Researcher: The target is the energy transducer TonB from Pseudacidovorax: MKKLPAFLTLCFIFATGCATQHDTSKPTVIRSTPCPVAYPAEARANRWEGSALVSVLVESDGSVSEALIARSSGYEPLDQEALRLAKCMRYKPASDHGASRAAWMELPFKFLLAR

The starting binder is a nanobody: QVQLVESGGGLVQAGGSLRLSCAVSGRTSDIYDAGWFRQAPGKEREFVATINWIDGSTLYADSVKGRFTISRDTAKNMVFLQMNSLKIEDTALYYCAVGPFFGVGDPSDERFYDYWGQGTQVTVSS

This is the structural model for those sequences.
Amino acid sequence: MKKLPAFLTLCFIFATGCATQHDTSKPTVIRSTPCPVAYPAEARANRWEGSALVSVLVESDGSVSEALIARSSGYEPLDQEALRLAKCMRYKPASDHGASRAAWMELPFKFLLAR
Amino acid sequence: QVQLVESGGGLVQAGGSLRLSCAVSGRTSDIYDAGWFRQAPGKEREFVATINWIDGSTLYADSVKGRFTISRDTAKNMVFLQMNSLKIEDTALYYCAVGPFFGVGDPSDERFYDYWGQGTQVTVSS
């Protein structure tokens, strides 16, 4: 009788060790719409289009402390708008075993003009 | 990578209703926009409706405003199109589409959408 609780506890500890792989998550975007979206005027006038990839550092409280262009669209006004939007959006922070953590994430943007 | 399967099409009388469904599978964590497009015989494919995957904001073609409603279920990775007060001119092959980009510009532009379904036929009879 006295040995059974110790063995059961040890088995549960080993079984729960596999569950730790499910206790992590990446940051995610949770809101994009409060951020006014406007095609940059210089880019519209020159008909510049393209894609940009922005990296953001999402802090444990969901705030963005850094934003940088990971892949340029080739046009500074488009890249600057992508950075602005990435800083303006809201984020759910990364989680590791129930604790929020700072982590990087990438946001792809695409800029297309009306035909 | 991402697969889309439309369903819910069929034959309906004018004034009737249909609900289209689109099941999205594969790498669904990167969806930012979802939409419905349609192509009538002899016409180019045209925009119907789009929904922002994250905040649920919507845009409709003028020809369907007030009659059609786009929605999504992010937990089930589903996109829907509720079509009410159907007209003969709504007859078309309806495509579901999703895009992996936060789009700036005109979300009705097909170039925002990288992944497309095979389409489901909607036929409206008089």

Numbering each chain sequentially, how does it sit?

Modeller: Binder CDR3 runs along a target strand, with F102 and V104 making backbone hydrogen bonds to target P108, K110 and L112. Binder R111 and D114 form salt bridges with target E49 and K110 respectively, while I54 in CDR2 rests against target V29, I30 and R31. These structures, and every verdict on binding, come from computation rather than measurement.

Researcher: What happens with I54Y and R111K?

Modeller: A large predicted loss. Binder Y54 leaves the target's V29–R31 stretch for T33 and P34. K111 keeps the positive charge but loses arginine's salt bridge to target E49 and hydrogen bond to L113, perhaps because lysine has less reach. Either substitution could be responsible, and the start remains the running best.

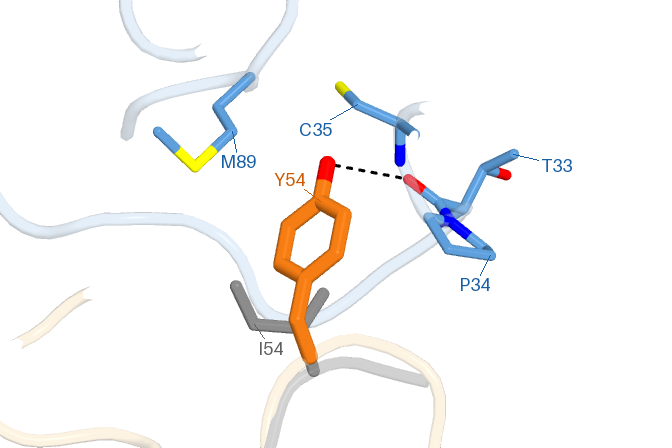
I54Y near target T33 and P34, with the old binder overlaid on the new pose, the old side chain gray, the new orange and target residues blue. Each close-up shows one of several predicted models, with close polar atoms joined by dashes; some don't hold up in repeat predictions, and the text doesn't count them.

Researcher: And G105T with D106Q, in CDR3?

Modeller: The pair is predicted to destabilize the complex and is dropped. Once-faint contacts firm up, binder T105 against target Y39 and Q106 against L112 through A114. However, binder V104 loses its backbone bond to L112, and F102 lets go of target V37 and L85. The loop may need glycine's flexibility here.

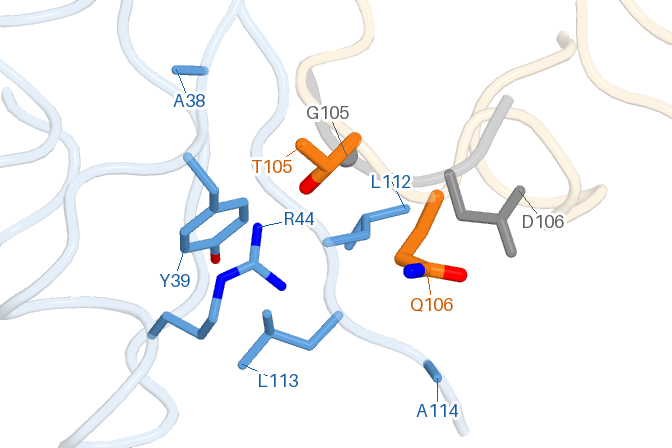
G105T and D106Q beside target Y39, L112, L113 and A114.

Researcher: What about F102V and G103T?

Modeller: A predicted gain, making this mutant the running best. Binder V102 gives up the ring's contacts with target S32, V37 and L85 but retains M89, F109 and the backbone bonds. T103, like the glycine, only brushes the target. Both new residues are beta-branched and may favor an extended strand, though their contributions cannot be separated.

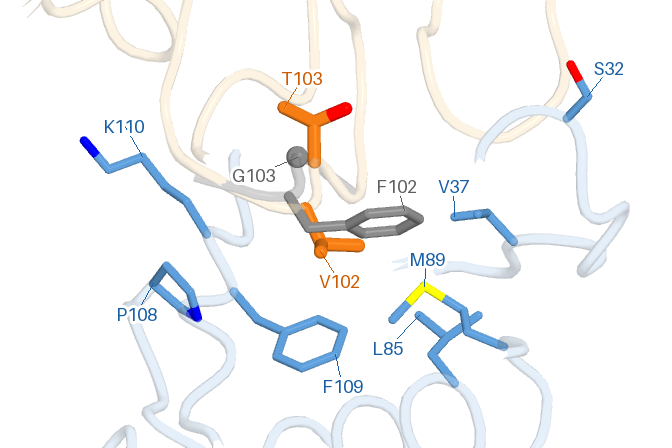
F102V and G103T with target V37, L85, M89, F109 and K110.

Researcher: Then S57D and F101Y?

Modeller: Together they are predicted to stabilize the complex, and both join the running best. Binder position 57, in CDR2, has no lasting contact either way, and Y101 lies against target P108 and K110 as phenylalanine did. The contacts leave this gain unexplained.

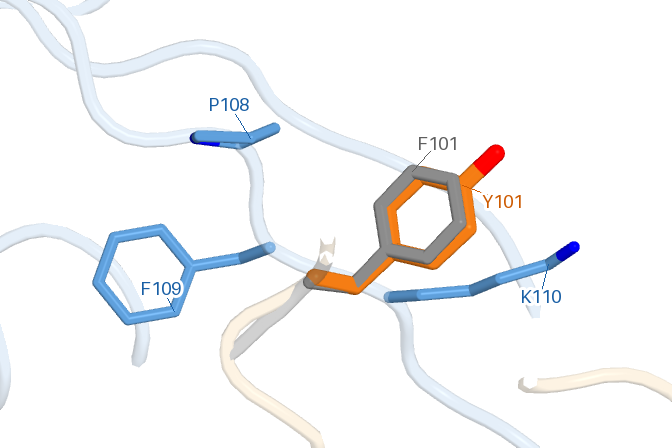
F101Y beside target P108, F109 and K110.

Researcher: How do T103V and D114G fare?

Modeller: They bring a predicted loss, so neither is kept. Binder V103 grazes target V37 and K110 as threonine did, while G114 loses a by-now faint contact with K110. Removing a hydroxyl or an acid near that lysine might matter, but the contacts say little.

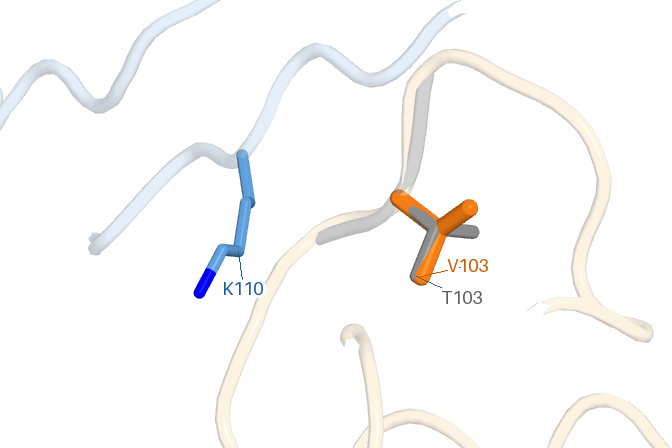
T103V near target K110.

Researcher: What does Y32F do in CDR1?

Modeller: Predicted binding is essentially unchanged, and the running best stands. Binder Y32, which began against target P108, now leans on V29, and phenylalanine does likewise. The hydroxyl appears dispensable.

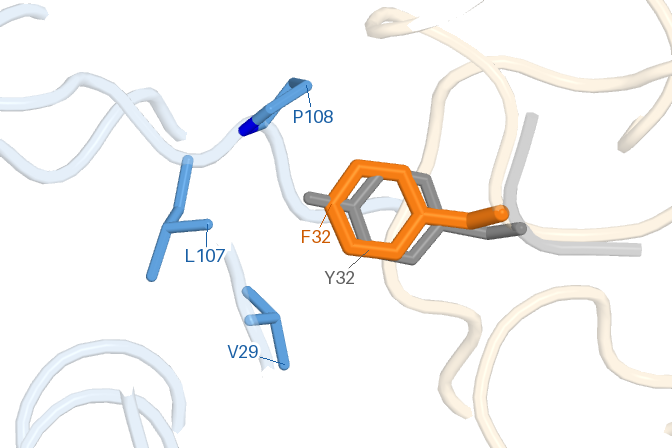
Y32F with target V29, L107 and P108.

Researcher: And N52R with Y101F?

Modeller: This mutant is predicted to destabilize the complex severely and is discarded. Binder R52, in CDR2, skims target V37, where asparagine had no stable contact. F101 trades target K110 for M89, L107 and F109, while binder V102 loses M89 and I54 loses V29 and I30. The rearrangement seems to cost more than it adds.

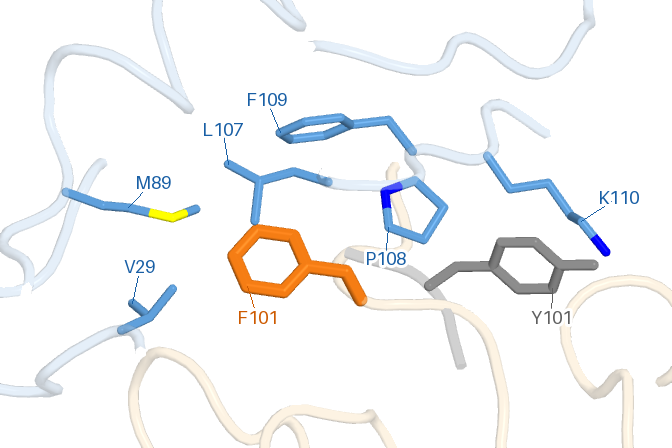
Y101F among target M89, L107, P108, F109 and K110.

Researcher: What about N52D and D114K?

Modeller: No appreciable change is predicted, so they are not adopted. Binder D52, like asparagine, stays clear of the target, and K114 loses the slight touch with target K110. Tolerance of that charge reversal suggests the acid at 114 is not essential.

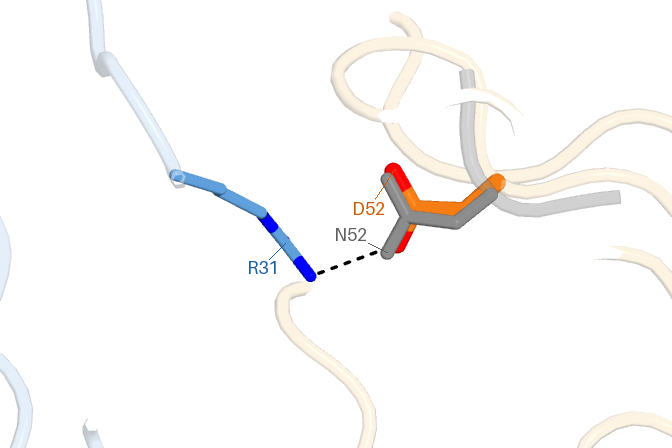
N52D near target R31.

Researcher: And N52K with Y101F?

Modeller: The predicted loss is large, and the running best stays. Binder K52 finds no lasting partner, F101 keeps target P108 and K110, and D114 even regains its salt bridge, so contacts do not explain it. Positive charge at 52 might be unwelcome near target R31, but both basic substitutions came with Y101F, which could equally be responsible.

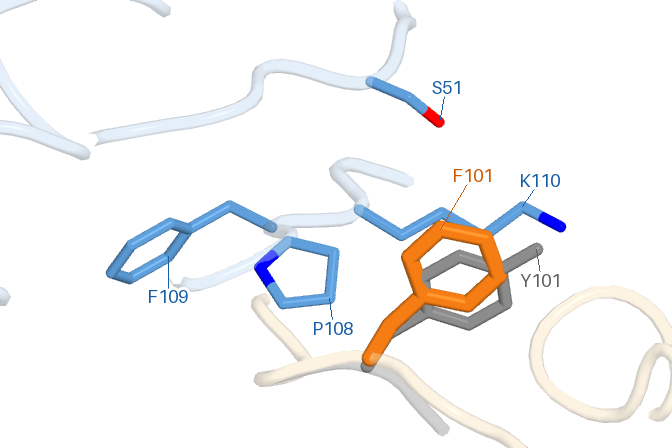
Y101F with target S51, P108, F109 and K110.

Researcher: How about N52D with F112T?

Modeller: The prediction is about level, and neither carries forward. Binder F112 lay against target K110 and L112, whereas threonine only grazes L112. D52 again has no steady partner. Binder D106 gains a backbone bond to target L112, possibly offsetting the missing ring and R111's lost bond to target L113.

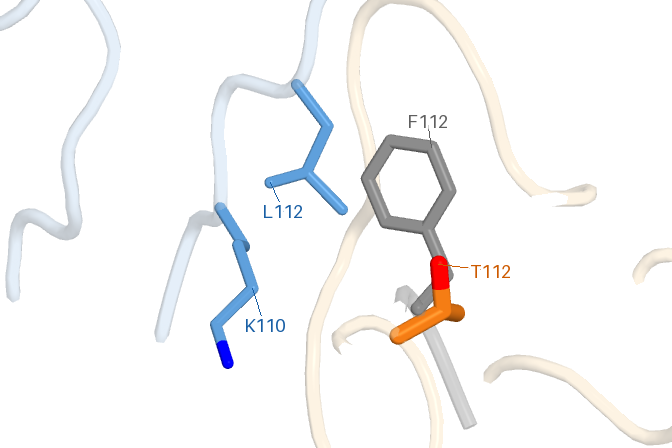
F112T beside target K110 and L112.

Researcher: What comes of Y32N and R111Y?

Modeller: A large predicted loss, leaving the running best in place. Binder N32 no longer reaches target V29. Y111 cannot form the salt bridge to target E49 and also loses L112 and L113. Both mutants replacing this arginine fare badly, suggesting it matters, although each carries another substitution.

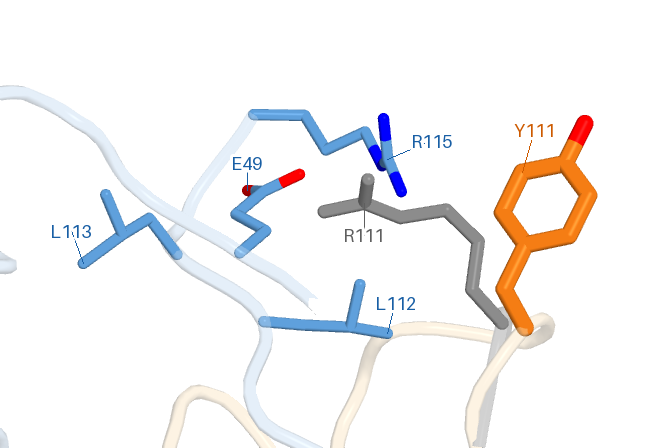
R111Y with target E49, L112, L113 and R115.

Researcher: And P100V alone, in CDR3?

Modeller: It is predicted to stabilize the complex and enters the running best. Binder V100 only brushes target P108, as proline did, but its neighbors adjust. Y101 adds target F109, and T103 settles against target K110 and L112 while binder F112 releases them. Removing proline's backbone constraint may let the strand seat better.

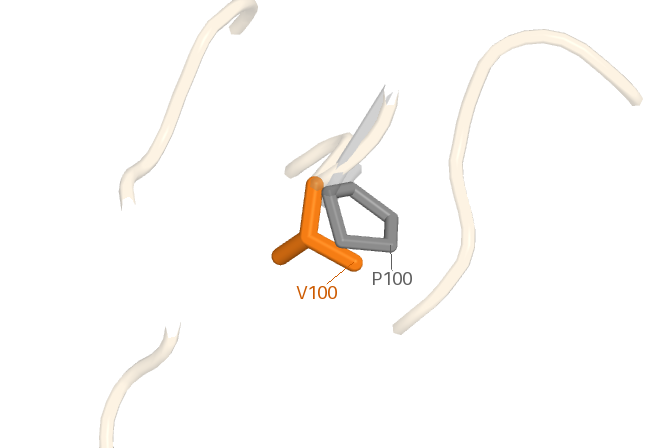
P100V, with no target residue close enough to be drawn.

Researcher: What about T103D and D106E?

Modeller: They make little predicted difference and are left out. Binder D103 loosens threonine's hold on target K110 and L112, and E106 loses a faint touch with L112. Binder F112 returns to both target residues, perhaps compensating.

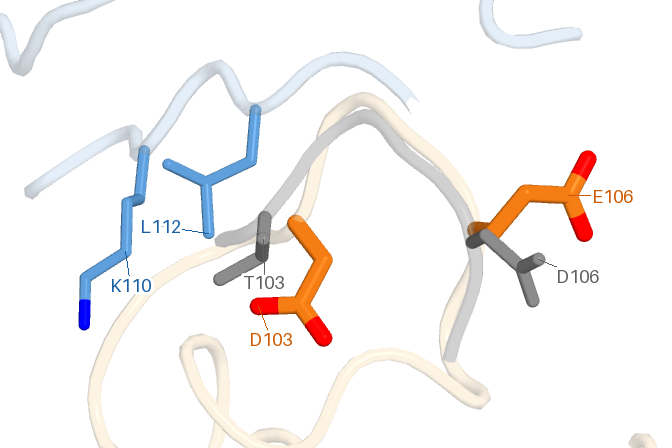
T103D and D106E near target K110 and L112.

Researcher: And D55V with G105F?

Modeller: A heavy loss is predicted, so both are set aside. In CDR2, binder V55 moves from target T33 to I30 and R31, and I54 loses I30. F105, like glycine, scarcely meets target L112, while binder V104 loses its backbone bond to K110. Both mutants replacing G105 weaken the strand pairing, hinting that glycine suits this position, though neither isolates it.

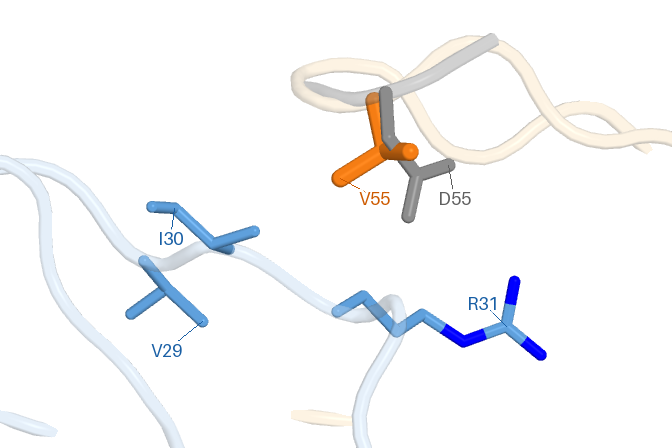
D55V beside target V29, I30 and R31, with the old binder overlaid on the new pose.

Researcher: What does D109E do in CDR3?

Modeller: Predicted binding holds roughly steady, and aspartate stays. Binder D109 forms a salt bridge with target R115, whereas the longer glutamate lies along A114 and R115 and bonds to the latter's backbone. Binder T103 loses target L112, and R111 loses its backbone bond to K110, so the exchanges may cancel.

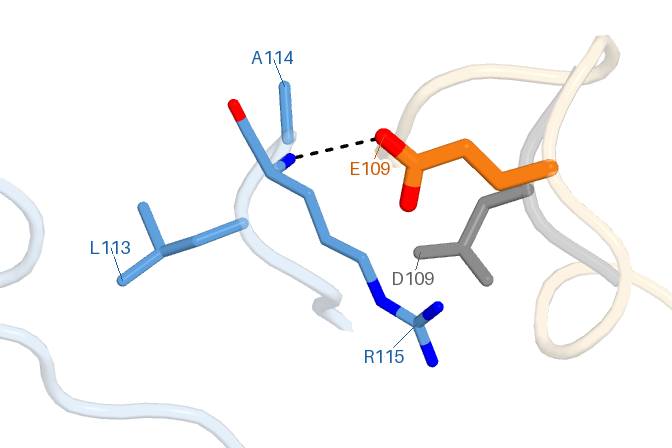
D109E with target L113, A114 and R115.

Researcher: Which design is best overall?

Modeller: The one carrying S57D, P100V, F101Y, F102V and G103T, a large predicted gain over the start with a confidently modelled interface: QVQLVESGGGLVQAGGSLRLSCAVSGRTSDIYDAGWFRQAPGKEREFVATINWIDGDTLYADSVKGRFTISRDTAKNMVFLQMNSLKIEDTALYYCAVGVYVTVGDPSDERFYDYWGQGTQVTVSS

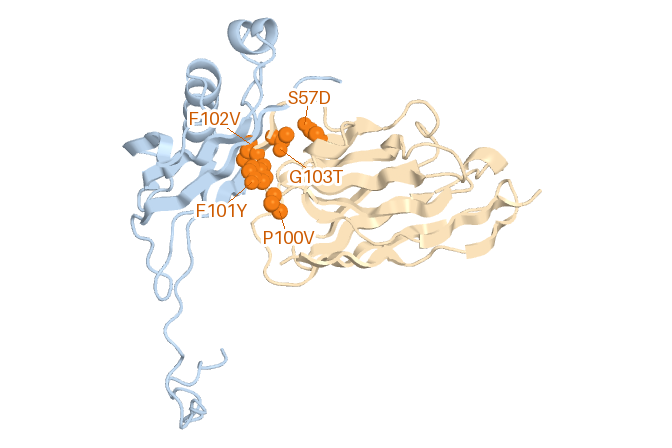
The whole final complex, with the target pale blue, the binder pale orange and side chains that differ from the start as orange spheres.

Researcher: So what does this target want from a binder?

Modeller: The predictions favor an extended CDR3 whose backbone pairs with target P108, K110 and L112. That means valine rather than proline at binder position 100, with an aromatic ring at 101, tyrosine in the best design. Compact hydrophobic side chains suit 102, against target M89 and F109, and 104, against V37, Y39 and F111, with threonine between them.

Around that core, they favor binder R111 facing target E49, a ring at 32 against V29, and I54 and D55 along the target's I30–T33 stretch. Binder positions 109, 112 and 114 look more forgiving. On the evidence of paired substitutions, avoid replacing R111 or G105, or combining a basic residue at 52 with Y101F. Extra contacts appear to be a poor trade when they disturb the backbone pairing.